The starting design was an antibody Fv modelled against a MoaD/ThiS family protein from Thermoplasmata.

Target sequence: MKIKFYGKLREMFGEELEIEDEIESIEELANFLMKKDARIKNLKEHLIFSRENKQISLKEKIVKGDEISVFLPPTGG

Starting design: VH: QVQLQESGPGLVKPSQTLSLTCSFSGFSLDDVYVAVGWIRQPSGKGLEWLAHIISNDEKYYNPSLKSRLTISKDTSKNQVSLKITSVTAADTAVYFCARLDRFDKKFDSWGQGTLVTVSS VL: DIQMTQSTSSLSASVGDRVTITCRASQSVGKELNWYQQKPGKAVKLLIYWASDLASGVPSRFSGSGSGTDYTLTISSLQQEDFATYFCQQEDSQPWTFGQGTKLEIK

All structures and mutational effects described here came from computation, with no experimental measurement. Residues are numbered sequentially along each chain, not by an antibody scheme.

The heavy chain covered the target's strands and adjoining loops. Heavy-chain D30 to Y33 lay along target N53 to Q55, while heavy-chain F103 rested on target Y6, S69 and F71. Light-chain W50 and D53 faced the target helix bearing K8, R10 and E11, and both chains met the target's tail, P74 to G77. This design was the first reference, and each step was built on and compared with the current reference.

## Step 1: Heavy-chain V32Y and Y60T, light-chain W96F

Combining heavy-chain V32Y and Y60T with light-chain W96F gave a large predicted loss. In the reference, heavy-chain V32 in CDR-H1 formed a backbone hydrogen bond with target N53, while heavy-chain Y60 and light-chain W96 lay against the target's tail. The variant could not be placed reliably, so its contacts were unknown, and no single mutation could be blamed.

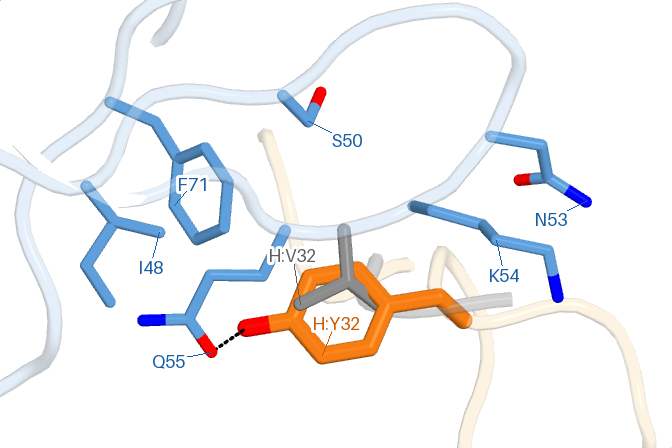
Heavy-chain V32Y near target N53, K54 and Q55, with the old side chain gray, the new one orange and target residues blue. Only one of the repeated predictions is pictured each time, with dashes for its possible hydrogen bonds; some don't hold up in repeat predictions, and the text doesn't count them.

## Step 2: Light-chain W50Q

With light-chain W50Q, predicted affinity decreased sharply. This CDR-L2 tryptophan had covered target G7, K8 and E11 and hydrogen-bonded to E11. No dependable pose emerged for the variant. Glutamine can still form hydrogen bonds, so the missing feature was probably the broad aromatic surface.

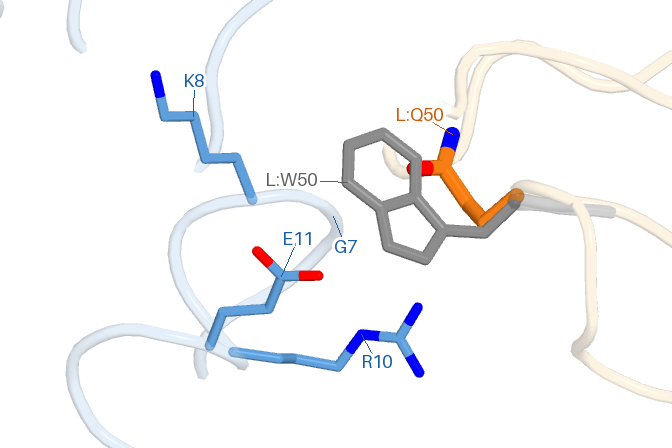
Light-chain W50Q, laid onto the reference pose, with target G7, K8, R10 and E11.

## Step 3: Heavy-chain Y60F, light-chain D53G

Heavy-chain Y60F with light-chain D53G was predicted to be strongly deleterious. The first removed a hydroxyl from the CDR-H2 ring beside target G76 and G77. The second removed the carboxylate that formed a salt bridge with target R10. Losing that charge pair was a plausible cause, but the mutations were not separated and the resulting pose was uncertain.

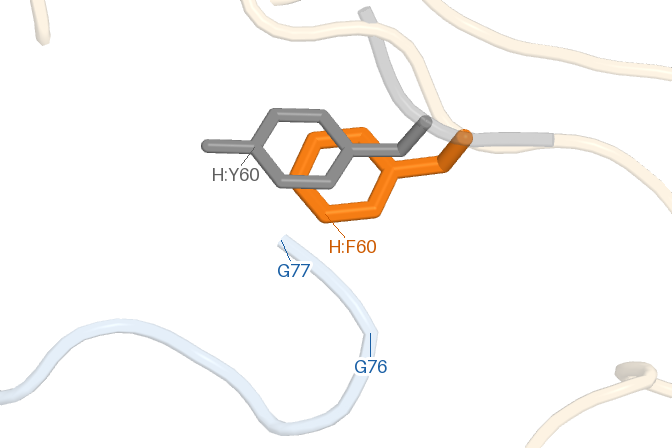
Heavy-chain Y60F beside target G76 and G77.

## Step 4: Heavy-chain K105E, light-chain D92F

After heavy-chain K105E and light-chain D92F, computed binding went down steeply. Heavy-chain K105 had leaned on target P74, and light-chain D92 had hydrogen-bonded through its backbone to target T75. Either the reversed charge or the bulky ring may have unsettled the fit around the tail, though no trustworthy structure showed how.

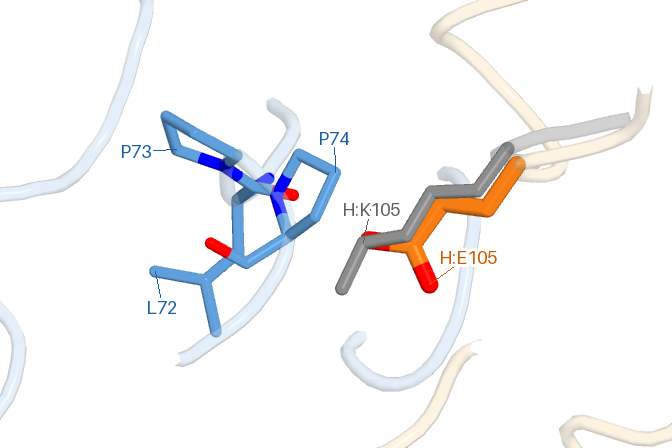
Heavy-chain K105E with target L72, P73 and P74.

## Step 5: Light-chain Y49A

The predicted effect of light-chain Y49A was strongly negative. This framework tyrosine only grazed target R10, and the variant had no reliable pose, so contacts did not explain the loss. The ring may have supported neighboring light-chain W50.

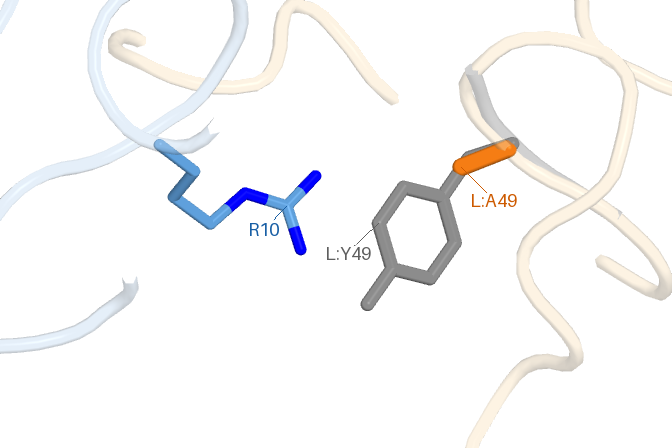
Light-chain Y49A, laid onto the reference pose, near target R10.

## Step 6: Heavy-chain Y33E and Y60G

Heavy-chain Y33E and Y60G produced a predicted loss. The pair removed aromatic rings that had touched target N53 and the target's terminal glycines, respectively. The new arrangement was uncertain, but reduced packing or a more flexible CDR-H2 could have contributed.

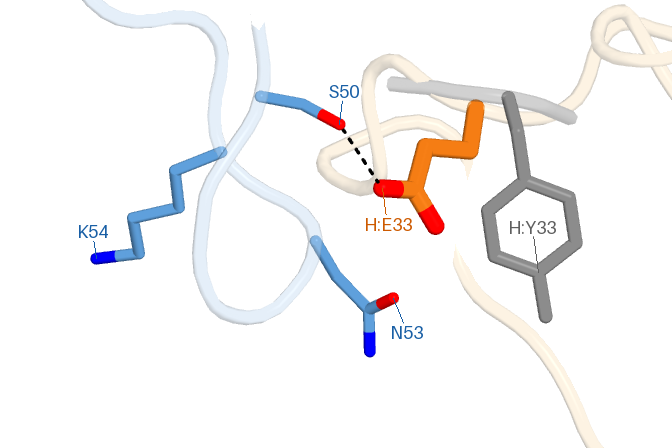
Heavy-chain Y33E near target S50, N53 and K54.

## Step 7: Heavy-chain Y33M, H52Y and Y60L

With heavy-chain Y33M, H52Y and Y60L, predicted affinity decreased greatly. The same two rings became nonaromatic hydrophobic groups, while heavy-chain H52, which had just brushed target G77, grew larger. The variant could not be positioned with confidence. One possibility was that the reshaped CDR-H2 fitted the target's glycines poorly.

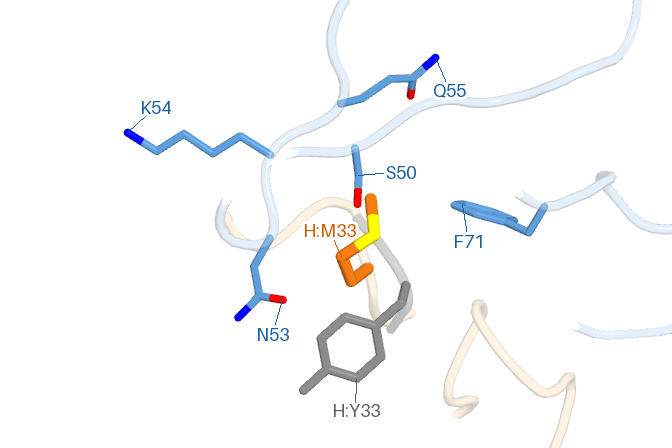
Heavy-chain Y33M with target S50, N53 and F71.

## Step 8: Heavy-chain R102Y and F103M

Heavy-chain R102Y and F103M were together predicted to be highly deleterious. In CDR-H3, R102 had skimmed target I48, F71 to P74 and G77, while the F103 ring lay against target Y6, S69 and F71. Without a credible pose, the cause remained open. The starting design was still the reference.

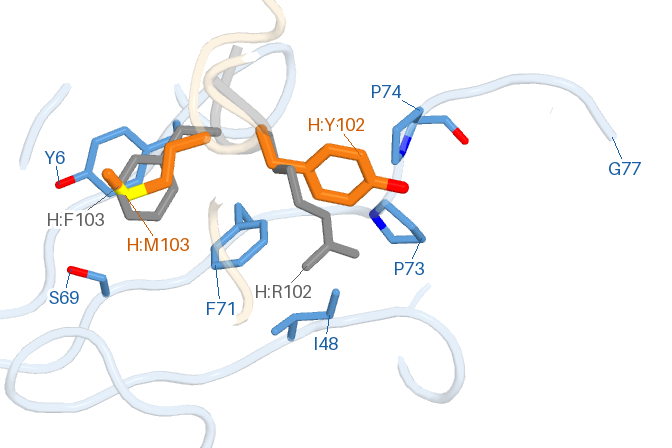
Heavy-chain R102Y and F103M with target Y6, I48, S69, F71 and P74.

## Step 9: Light-chain Q94L

Light-chain Q94L gave a large predicted gain. The CDR-L3 glutamine had made only glancing contact with the tail, whereas leucine nestled against target P74 and G77 and formed a backbone-to-backbone hydrogen bond with target T75. Light-chain D92 gained a similar bond to that threonine and light-chain S93 packed against it, although light-chain W50 lost its hydrogen bond to target E11.

A nonpolar side chain probably suited the proline and glycine surface better, helping the backbones align. This variant became the reference.

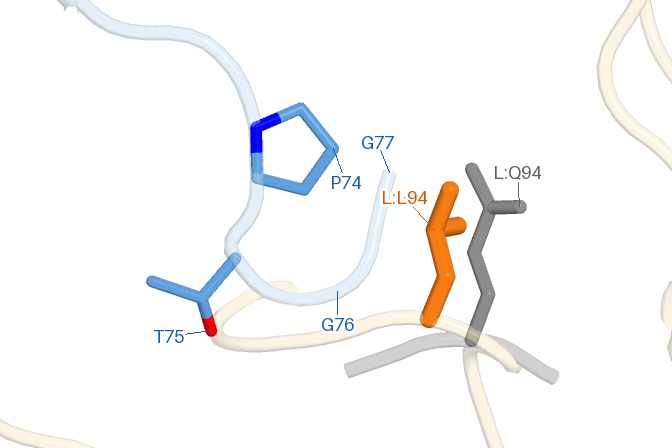
Light-chain Q94L with target P74, T75, G76 and G77.

## Step 10: Heavy-chain F103R, light-chain G30E

With heavy-chain F103R and light-chain G30E, computed binding went up. The arginine kept contact with target Y6 and F71, as its long chain and flat cationic tip can with aromatic rings. The CDR-L1 glutamate formed a salt bridge with target K8, where glycine had made no stable contact.

Heavy-chain D31 and Y33 gained hydrogen bonds to target N53 and S50, respectively, while heavy-chain D30 and D104 lost theirs to target K54 and G7. Neither mutation could be credited alone, and both entered the reference.

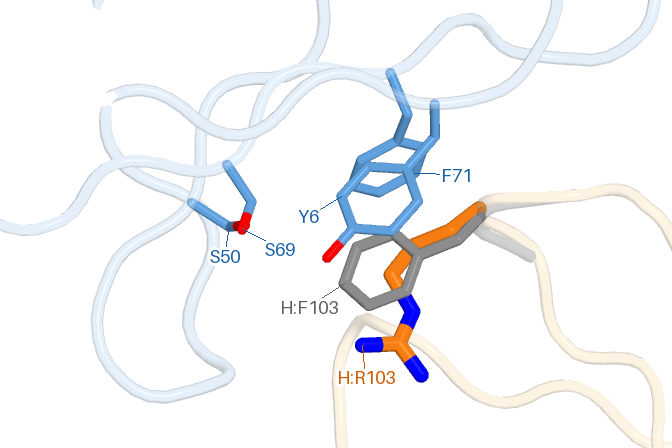
Heavy-chain F103R with target Y6, S50, S69 and F71.

## Step 11: Heavy-chain Y33V and K105N, light-chain S93E

Heavy-chain Y33V and K105N with light-chain S93E had a negative predicted effect. Valine still touched target N53 and F71 but lost target S50 and S69. Asparagine scarcely reached target P74, and glutamate, like the serine before it, only brushed the tail. New contacts, including a salt bridge from light-chain D92 to target K8, did not compensate. Losing lysine's long hydrocarbon stem against the proline may have mattered.

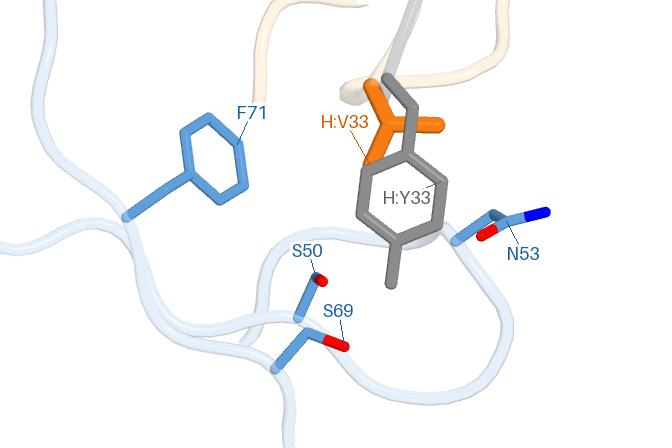
Heavy-chain Y33V with target S50, N53, S69 and F71.

## Step 12: Heavy-chain D104K, light-chain E91S and W96F

Heavy-chain D104K with light-chain E91S and W96F was predicted to be beneficial. Lysine lay against target Y6, which aspartate had hardly reached. Serine lightly touched target P74, and phenylalanine preserved the ring contact with that proline. Heavy-chain R103 gained hydrogen bonds to target Y6 and S69, and heavy-chain K105 gained one to the backbone of target L72.

Removing two acidic groups may have freed these basic side chains to engage the target. All three mutations joined the reference, showing that light-chain W96F, also present in step 1, was tolerated in this setting.

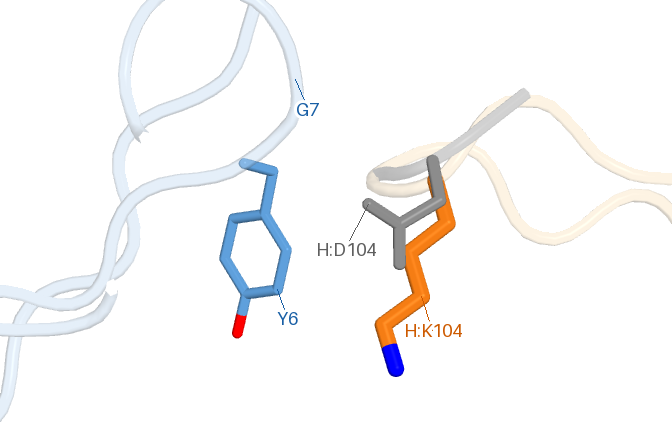
Heavy-chain D104K beside target Y6 and G7.

## Step 13: Light-chain E30W

Light-chain E30W decreased predicted affinity. Tryptophan rested against target K8 but could not keep the salt bridge. This isolated change suggested that the lysine was better matched by an opposite charge than by a large ring, and glutamate was retained.

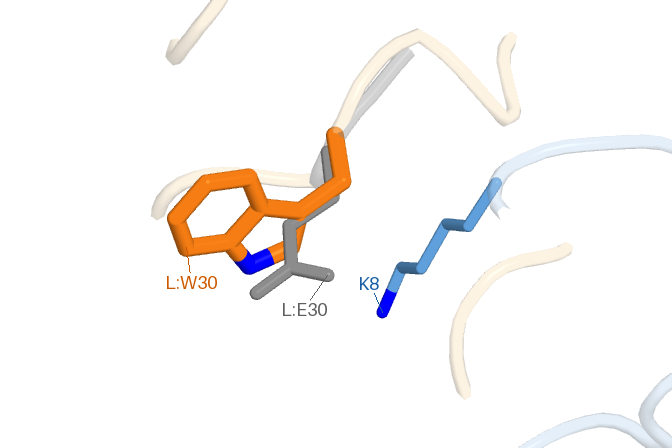
Light-chain E30W beside target K8.

## Step 14: Heavy-chain Y33G

Heavy-chain Y33G was predicted to be roughly neutral. Tyrosine's hydrogen bond to target S50 and its packing on the surrounding surface disappeared, leaving a faint touch on target F71. Elsewhere, heavy-chain R103 lost its bond to target S69, but heavy-chain H52 hydrogen-bonded to the backbone of target G77 and heavy-chain Y60 met target G76, perhaps compensating.

A well-connected residue thus appeared dispensable, hinting that the losses in steps 6, 7 and 11 owed more to the accompanying mutations. The reference was unchanged.

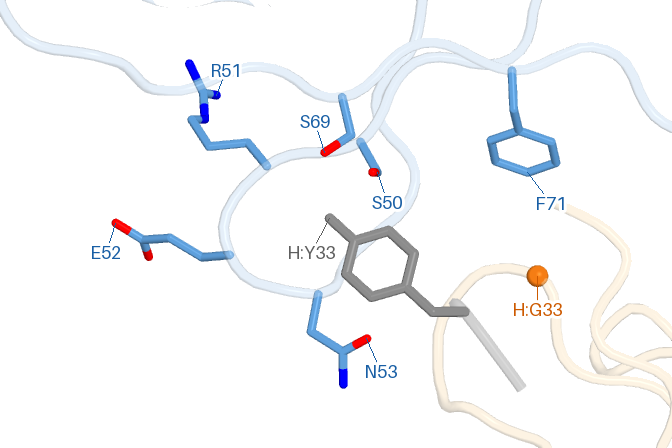
Heavy-chain Y33G with target S50, N53, S69 and F71.

## Step 15: Heavy-chain V32Y and R103W, light-chain W50Y

Heavy-chain V32Y and R103W with light-chain W50Y brought a large predicted loss, and the pose shifted. Heavy-chain Y32 lost valine's backbone bond to target N53 and only grazed target Q55. Heavy-chain W103 gave up the hydrogen bonds to target Y6 and S69, lying instead on target I48, S50, Q55 and F71. Light-chain Y50 engaged target G7 but no longer covered target K8 or E11. The loss may have reflected any or all of these disruptions.

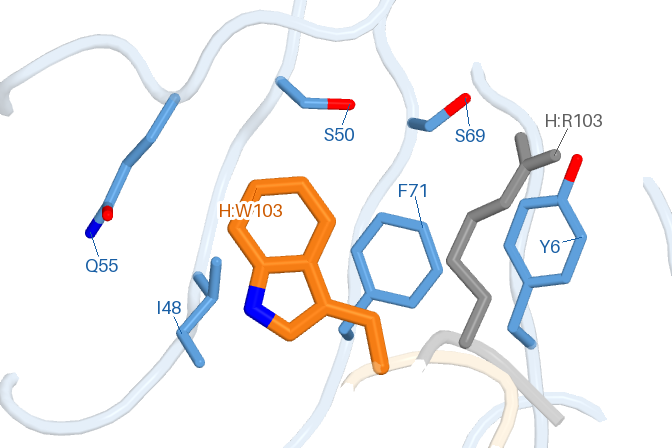
Heavy-chain R103W with target Y6, I48, S50, Q55, S69 and F71.

## The resulting design and the target's preferences

The best design was the reference from step 12, carrying heavy-chain F103R and D104K and light-chain G30E, E91S, Q94L and W96F. It showed a large predicted gain over the start, with a confidently modelled interface.

Final design: VH: QVQLQESGPGLVKPSQTLSLTCSFSGFSLDDVYVAVGWIRQPSGKGLEWLAHIISNDEKYYNPSLKSRLTISKDTSKNQVSLKITSVTAADTAVYFCARLDRRKKKFDSWGQGTLVTVSS VL: DIQMTQSTSSLSASVGDRVTITCRASQSVEKELNWYQQKPGKAVKLLIYWASDLASGVPSRFSGSGSGTDYTLTISSLQQEDFATYFCQQSDSLPFTFGQGTKLEIK

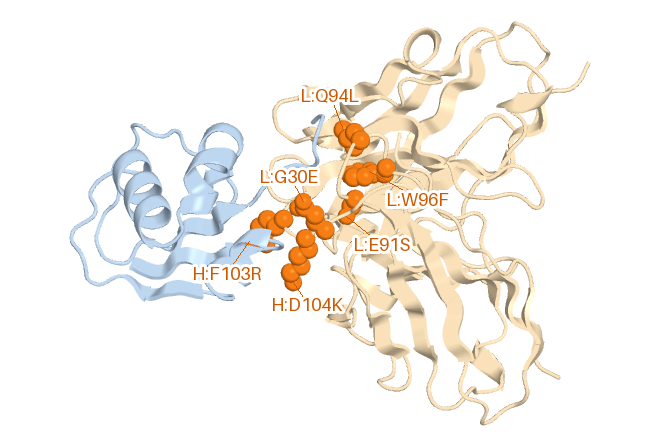
The final complex, with the target pale blue, the binder pale orange and side chains that differ from the start as orange spheres.

At the target's tail, the predictions favored nonpolar packing with backbone hydrogen bonds, most clearly through leucine at light-chain 94, accompanied by rings at light-chain 96 and heavy-chain 60 and lysine at heavy-chain 105. At the helix, they favored light-chain W50 amid complementary charges, with light-chain E30, K31 and D53 pairing with target K8, E11 and R10, respectively. Over target Y6 and F71, they favored long basic side chains at heavy-chain 103 and 104, with compact heavy-chain V32 against the target's N53 loop, although that evidence came from combined mutations.

The predictions argued against stripping the rings from light-chain 49 and 50 or trading the charge at light-chain 30 for bulk. More tentatively, they disfavored enlarging heavy-chain V32 or replacing heavy-chain Y60 or K105.